Biochemist: The target is a bacterial Pleckstrin homology domain-containing protein from Bacillota, possibly just one domain of it.

Its sequence is: MEQIGNKKIFNFYGETDIPKHLIGFVGQYEQPLFAVKTVRDVALFTDKKILLCDKQGITGKKVEYYAVPYSKIVTYAIETAGHFDMDSEIKLFLTGGIEVEMKFLKGKNMDLLLKKVFDVINNYVTM

The starting minibinder, 75 residues long, is: GDAALEAFQNGFNVDQLELIAYDLVQELVRREDILKALLKAGAPEADIERARNIVKTVRYLALRFIAKFDEKKAQ

Computed backbone of the complex, before any changes:
């Protein structure tokens, strides 16, 4: 994860199997849906929240688990790459001026991943 | 070319590849922000084209190192 002021930036490049160690953060009556990887981090999407694992430092021994419940997203935006030089992104706006940017690196099946992530957010934000 | 890059990449272990790929992805974000700023400002076309080419090159390298990292991670 990269943080600039109140902005957290995740660069997603693929879907991955749900890491077993994240299942312990899934509550009763909460359904894990899928996981998305960056180079150092992973994001778990459930039917209630986005759980972002932030591997910290050069060694990566310290990990922060940052949870964004869909009910706490104030507004969200999607910017599709109409230009092949730019990556598509989804922006989440939280209270306290916090922004979460999810950038989708161009590559195989990234349009499908972008749609999958947006559909989950769109579906659960209004519940 | 591609063979030279592959040979260069083969000299790194998985931990080194992780850091290189991460640094390249961070550089890609920075270069995309520069390009966006130039477009918004209506900068001269030569400056915009140079920024586009930098983004393309950094993206290519980032994706190649990510692929190599994933390959060695799976071993």
């Amino acid at each position: 994860m990269e943080q600039i002021g109140n902005k957290k930036i995740f660069n997603f490049y693929g879907e991955t199997d749900i890491p077993k160690h994240l299942i312990g953060f899934v509550g009763q009556y909460e359904q894990p849906l899928f996981a998305v990887k960056t180079v150092r981090d992973v994001a778990l999407f459930t039917d209630k929240k986005i759980l972002l694992c932030d591997k910290q430092g050069i060694t990566g021994k310290k990990v922060e688990y940052y949870a964004v419940p869909y009910s706490k997203i104030v507004t969200y935006a999607i910017e599709t790459a109409g230009h092949f030089d730019m990556d598509s992104e989804i922006k989440l706006f939280l209270t306290g001026g916090i922004e979460v940017e999810m950038k989708f690196l161009k590559g195989k099946n990234m349009d499908l991943l972008l749609k999958k992530v947006f559909d989950v957010i769109n579906n659960y934000v209004t519940m | 070319g591609d063979a030279a890059l592959e040979a260069f990449q083969n000299g790194f272990n998985v931990d080194q590849l992780e850091l290189i790929a991460y640094d390249l992805v961070q550089e890609l974000v920075r270069r995309e922000d520069i390009l966006k700023a130039l477009l918004k400002a209506g900068a001269p076309e030569a400056d915009i084209e140079r920024a586009r080419n930098i983004v393309k090159t950094v993206r290519y390298l980032a994706l190649r190192f990510i692929a190599k990292f994933d390959e060695k991670k799976a071993q």

Where does it sit?

Structural biologist: Its second and third helices lie across target strands bearing Tyr13, Lys37, Lys55 and Lys103, and loops bearing Val39, Arg40, Asp85, Met86 and Asp87. Every structure and binding effect we discuss is computed, not measured.

Biochemist: If we swap in Leu63→Phe for the first trial, does the binder hold on any differently?

Structural biologist: Yes, its predicted hold weakens, so the start remains the running best. On helix 3, leucine only grazes target Lys106, whereas phenylalanine packs against Leu105. However, binder Glu32 and Lys36 lose their salt bridges to target Lys103 and Glu89, which may outweigh the added packing.

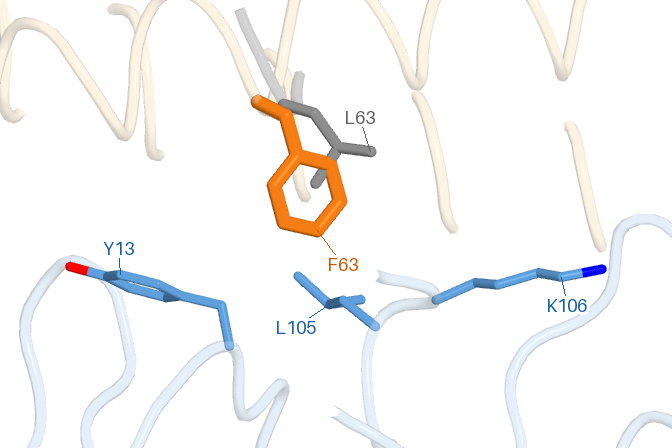
Leu63→Phe, with the old side chain gray, the new one orange, and target Tyr13, Leu105 and Lys106 blue. These views use one predicted model apiece and draw its polar contacts as dashes; the discussion ignores those that don't recur across predictions.

Biochemist: Should I prioritize Glu18→Asp with Glu32→Phe and Lys36→Tyr?

Structural biologist: No, predicted binding falls sharply. The original helix 2 residues form salt bridges with target Lys55, Lys103 and Glu89, respectively. Shortening one and making the others aromatic could disrupt those pairs, but the variant cannot be placed reliably, so its contacts are unknown.

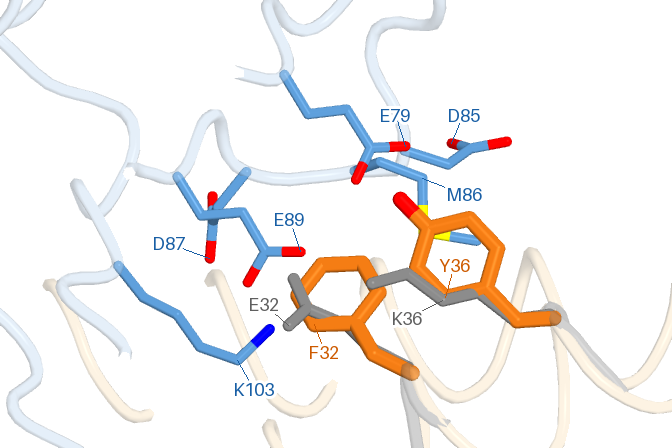
Glu32→Phe and Lys36→Tyr, overlaid on the earlier pose, near target Met86, Glu89 and Lys103.

Biochemist: Characterise the binding outcome of Glu18→Val alone.

Structural biologist: Severely impaired binding is predicted. Glutamate rests against target Arg40 and pairs with Lys55, while the valine variant finds no dependable binding position. A short, uncharged side chain probably suits this basic patch poorly.

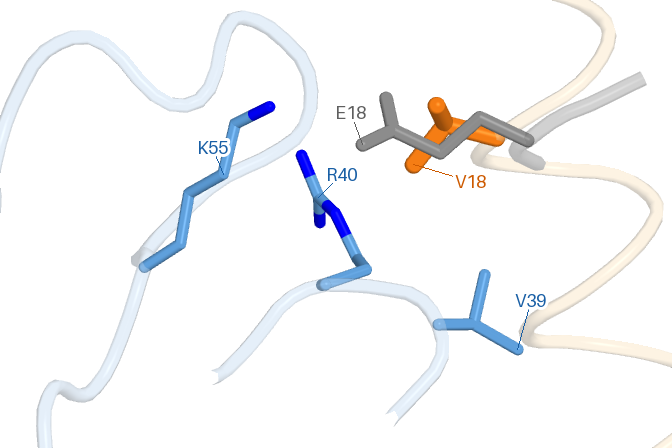
Glu18→Val, overlaid on the earlier pose, near target Val39, Arg40 and Lys55.

Biochemist: Is Glu32→Gln likely to be harmful?

Structural biologist: No, it is predicted to help, and it joins the running best. Glutamate pairs with target Lys103 but sits close to the similarly charged Asp87. Glutamine gives up the salt bridge, stays against target Met86, and hydrogen-bonds to Asp87 and the Asp85 backbone. Binder Leu35 and Val55 also gain contact with target Asp85. The amide seems to turn a repulsion into an attraction.

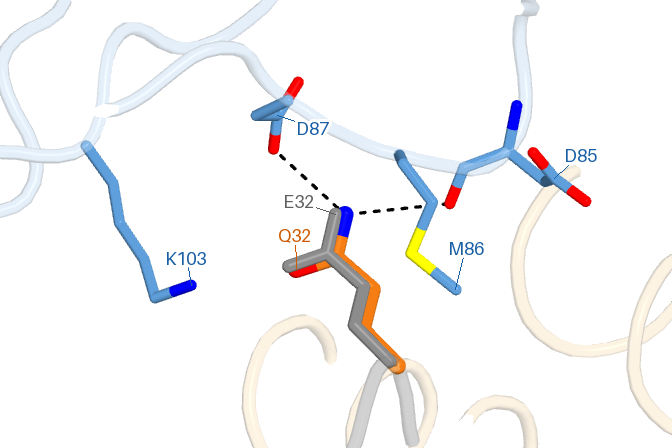
Glu32→Gln beside target Asp85, Met86, Asp87 and Lys103.

Biochemist: I'm tempted to drop the variant with Gln32→Thr, Leu35→Phe and Arg59→Lys. Would I miss a better binder?

Structural biologist: No, drop it; computed binding declines steeply. Threonine loses glutamine's hydrogen bonds. Phenylalanine keeps leucine's contact with target Met86 but not Asp85, and lysine keeps arginine's salt bridge to target Asp87 but leaves Lys106. Any of these losses could contribute.

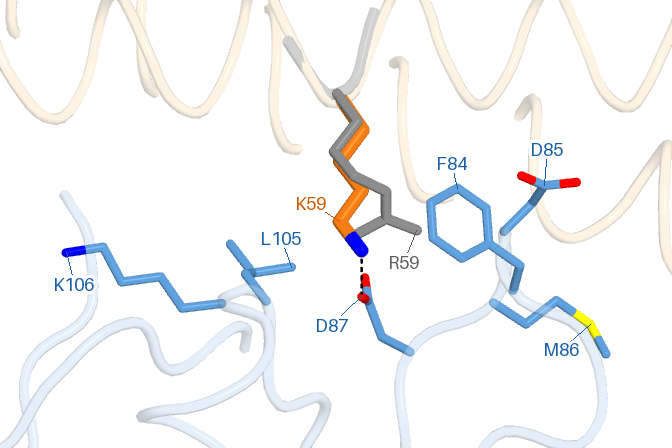
Arg59→Lys with target Asp85, Asp87 and Lys106.

Biochemist: With Glu18→Gly and Asp70→Val, does the binder hold on differently?

Structural biologist: Yes, its modelled hold is far weaker, and no trustworthy pose emerges. Glycine removes the acid facing target Lys55. On helix 3, valine cannot reproduce aspartate's hydrogen bond to target Tyr13 or its salt bridge to Lys37. Since replacing Glu18 can be damaging alone, Asp70's share is uncertain.

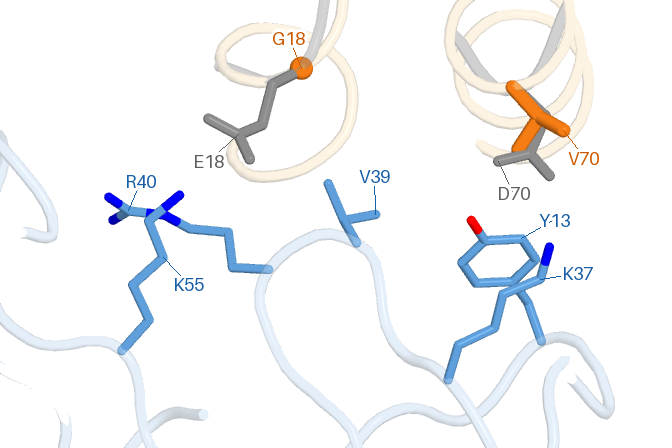
Glu18→Gly and Asp70→Val, overlaid on the earlier pose, near target Tyr13, Lys37, Arg40 and Lys55.

Biochemist: Does Tyr22→Asp with Gln26→Asn and Gln32→Ile deserve priority?

Structural biologist: No, expected binding drops a long way. In the running best, Tyr22 leans on target Arg40 and Gln26 on target Glu2. Both replacements are smaller, and isoleucine lacks Gln32's hydrogen-bonding amide. With the variant's placement unresolved, these are only possible causes.

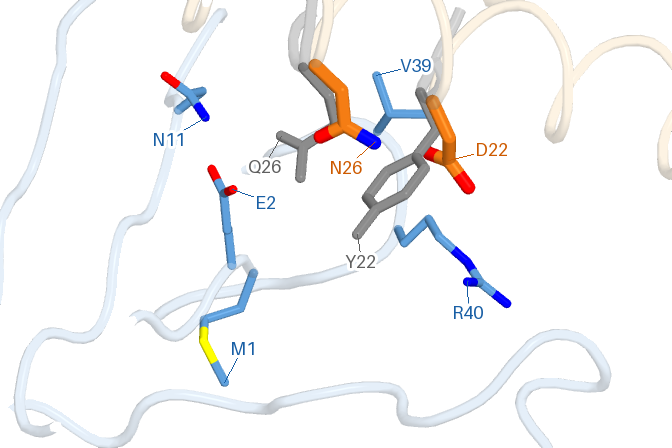
Tyr22→Asp and Gln26→Asn, overlaid on the earlier pose, near target Glu2, Asn11 and Arg40.

Biochemist: How would you characterise Leu19→Val, Leu39→Met and Leu63→Phe together?

Structural biologist: Predicted binding improves, and all three carry forward. Neither helix 2 leucine has a lasting target contact, but Val19 brushes target Arg40 and Met39 reaches target His83. Phe63 again meets target Leu105, and binder Gln26 gains a hydrogen bond to target Asn11. Phenylalanine alone is unfavorable in the starting design, so either its value depends on context or the other mutations compensate.

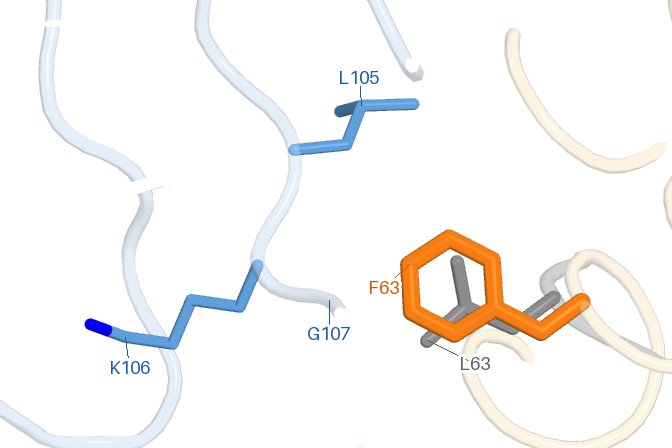
Leu63→Phe beside target Leu105, Lys106 and Gly107.

Biochemist: Is combining Glu18→Pro, Tyr22→Trp and Lys36→Arg likely to do harm?

Structural biologist: Yes, the prediction is much worse, with no well-defined complex. Proline removes the salt bridge to target Lys55 and may distort helix 2. Tryptophan might crowd target Val39 and Arg40, where tyrosine fits. Binder Lys36 only skims target Met86 beforehand, and arginine's effect cannot be separated out.

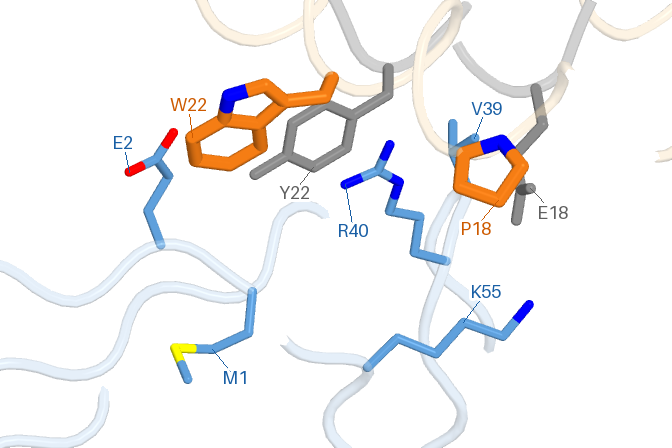
Tyr22→Trp and Glu18→Pro, overlaid on the earlier pose, near target Val39, Arg40 and Lys55.

Biochemist: Would I miss a better binder by skipping Gln32→Lys with Arg52→Tyr and Lys73→Tyr?

Structural biologist: No, it is predicted to bind far less well. Lys32 forms a salt bridge with target Asp87 but loses glutamine's bond to the Asp85 backbone. On helix 3, Tyr52 trades arginine's salt bridge with target Asp85 for a hydrogen bond and touches Phe84. Tyr73 removes a like charge near target Lys37 but finds no partner. Binder Met39 also shifts from target His83 to Phe84. Complementary charge at position 32 apparently cannot rescue this combination.

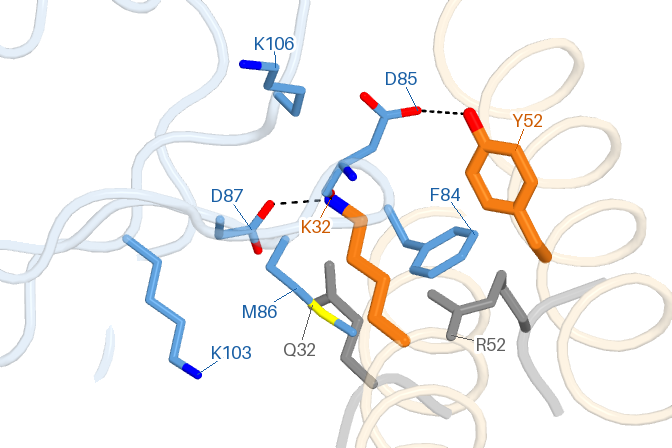
Gln32→Lys and Arg52→Tyr with target Phe84, Asp85, Met86 and Asp87.

Biochemist: Does swapping in only Gln32→Thr change the hold?

Structural biologist: Yes, it loosens greatly in the prediction. Threonine scarcely reaches target Met86 and Asp87, glutamine's hydrogen bonds disappear, and binder Leu35 and Val55 come away from target Asp85. New contacts elsewhere, including Glu18 pairing with target Arg40, do not compensate. This trial suggests that a polar group here also needs reach.

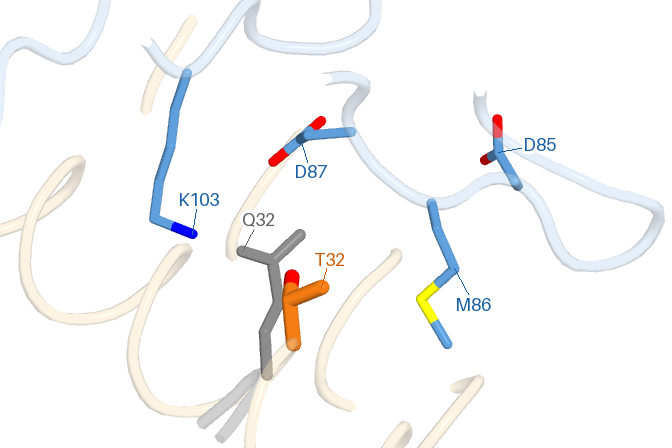
Gln32→Thr beside target Asp85, Met86, Asp87 and Lys103.

Biochemist: Should I prioritize Arg52→Lys with Ala67→Asp?

Structural biologist: Yes, predicted binding rises, and both enter the running best. Lys52 gives up arginine's salt bridge to target Asp85 but still lies against it, and now hydrogen-bonds to His83. Where alanine makes no consistent contact, Asp67 on helix 3 pairs with target Lys108. Binder Phe63 adds packing against target Tyr13 and Gly107. Either mutation, or both, could account for the gain.

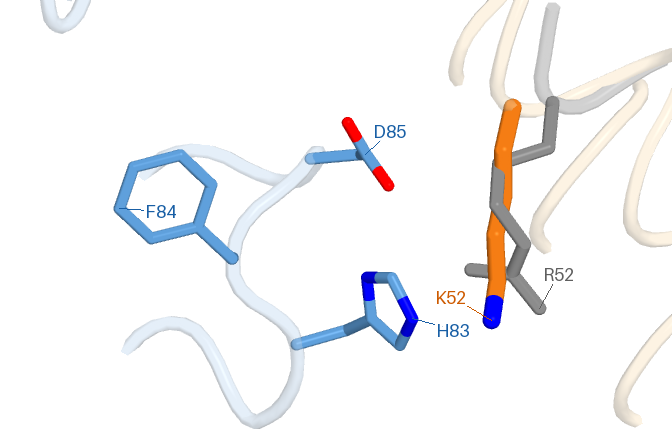
Arg52→Lys with target His83, Phe84 and Asp85.

Biochemist: Characterise the outcome of Gln32→Asn.

Structural biologist: Computed binding is impaired. Asparagine retains the hydrogen bond to target Asp87 but loses the Asp85 backbone bond and the Met86 packing. Binder Lys52 also disengages from target His83 and Asp85. The same amide on a chain one carbon shorter seems unable to span the loop.

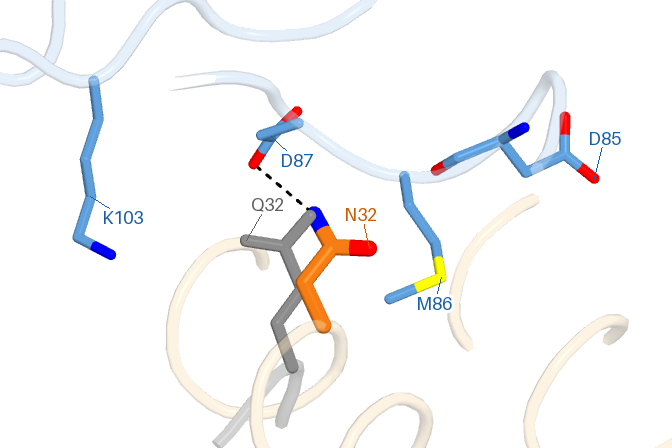
Gln32→Asn beside target Asp85, Met86, Asp87 and Lys103.

Biochemist: Is Gln32→Glu with Asp67→Glu likely to hurt?

Structural biologist: Yes, it is expected to weaken binding. Glu32 replaces the amide's hydrogen bonds with a negative charge near target Asp87, echoing the starting design. Glu67 keeps aspartate's charge yet loses the salt bridge to target Lys108, perhaps because its extra length misplaces the acid.

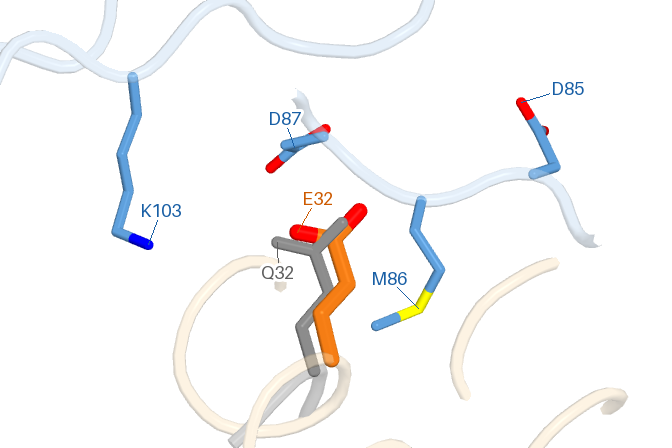
Gln32→Glu beside target Asp85, Met86, Asp87 and Lys103.

Biochemist: If I drop Glu49→Arg from the panel, do I miss a better binder?

Structural biologist: No, it is predicted to bind about the same, and the running best keeps glutamate. Neither side chain at this helix 3 position steadily engages the target, which probably explains why reversing the charge matters so little.

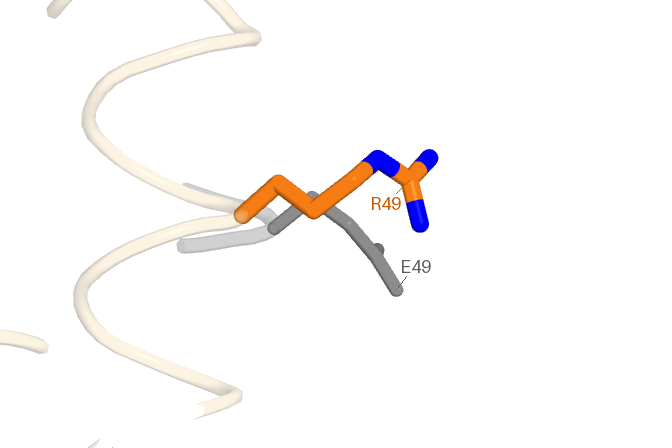
Glu49→Arg, with no target residue close enough to draw.

Biochemist: Does the binder hold differently with Tyr22→His and Gln32→Asn?

Structural biologist: Yes, its modelled grip weakens. Histidine preserves tyrosine's packing against target Val39 and Arg40 and adds a hydrogen bond to Glu2. Asparagine, however, loses glutamine's bonds and hardly meets target Asp87. Because asparagine is unfavorable alone, histidine need not be at fault.

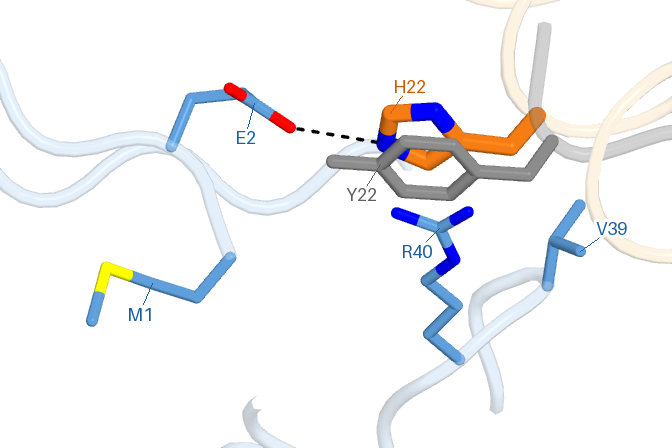
Tyr22→His with target Met1, Glu2, Val39 and Arg40.

Biochemist: Which design comes out best overall?

Structural biologist: The one carrying Leu19→Val, Glu32→Gln, Leu39→Met, Arg52→Lys, Leu63→Phe and Ala67→Asp. It is predicted to bind far better than the start, with a confidently modelled interface.

Its sequence is: GDAALEAFQNGFNVDQLEVIAYDLVQELVRRQDILKALMKAGAPEADIERAKNIVKTVRYLAFRFIDKFDEKKAQ

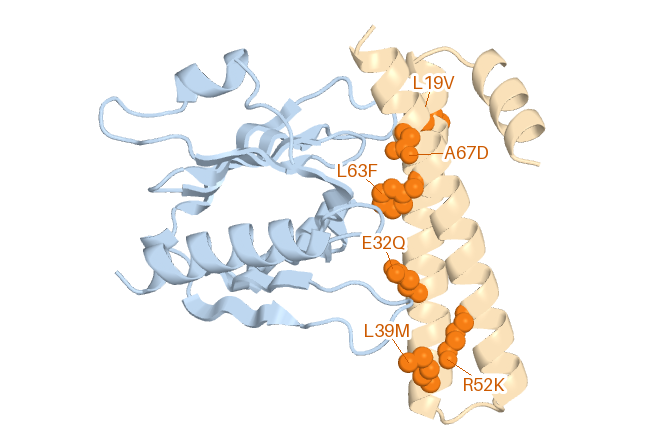
The final complex, with the target pale blue, the binder pale orange, and side chains that differ from the start as orange spheres.

Biochemist: So what does this target want from a binder?

Structural biologist: The predictions most clearly favor glutamine at binder position 32, a neutral hydrogen-bond donor long enough to reach both target Asp87 and the Asp85 backbone. They also favor Glu18 beside target Arg40. Every variant replacing it fares far worse, although its salt bridge to target Lys55 is absent from the final model.

The rest has support only from contacts or combined mutations. Binder Ala21, Tyr22, Ile66 and Phe69 offer nonpolar surface to target Val39, while Val25 and Phe63 cover target Leu105. Binder Met39 and Lys52 meet target His83. Complementary charges complete the interface, with binder Arg59, Asp67 and Asp70 facing target Asp87, Lys108 and Lys37, respectively.

The predictions argue against an acid or a shorter side chain at position 32, against giving up Glu18, and against adding aromatic bulk at the expense of existing polar contacts.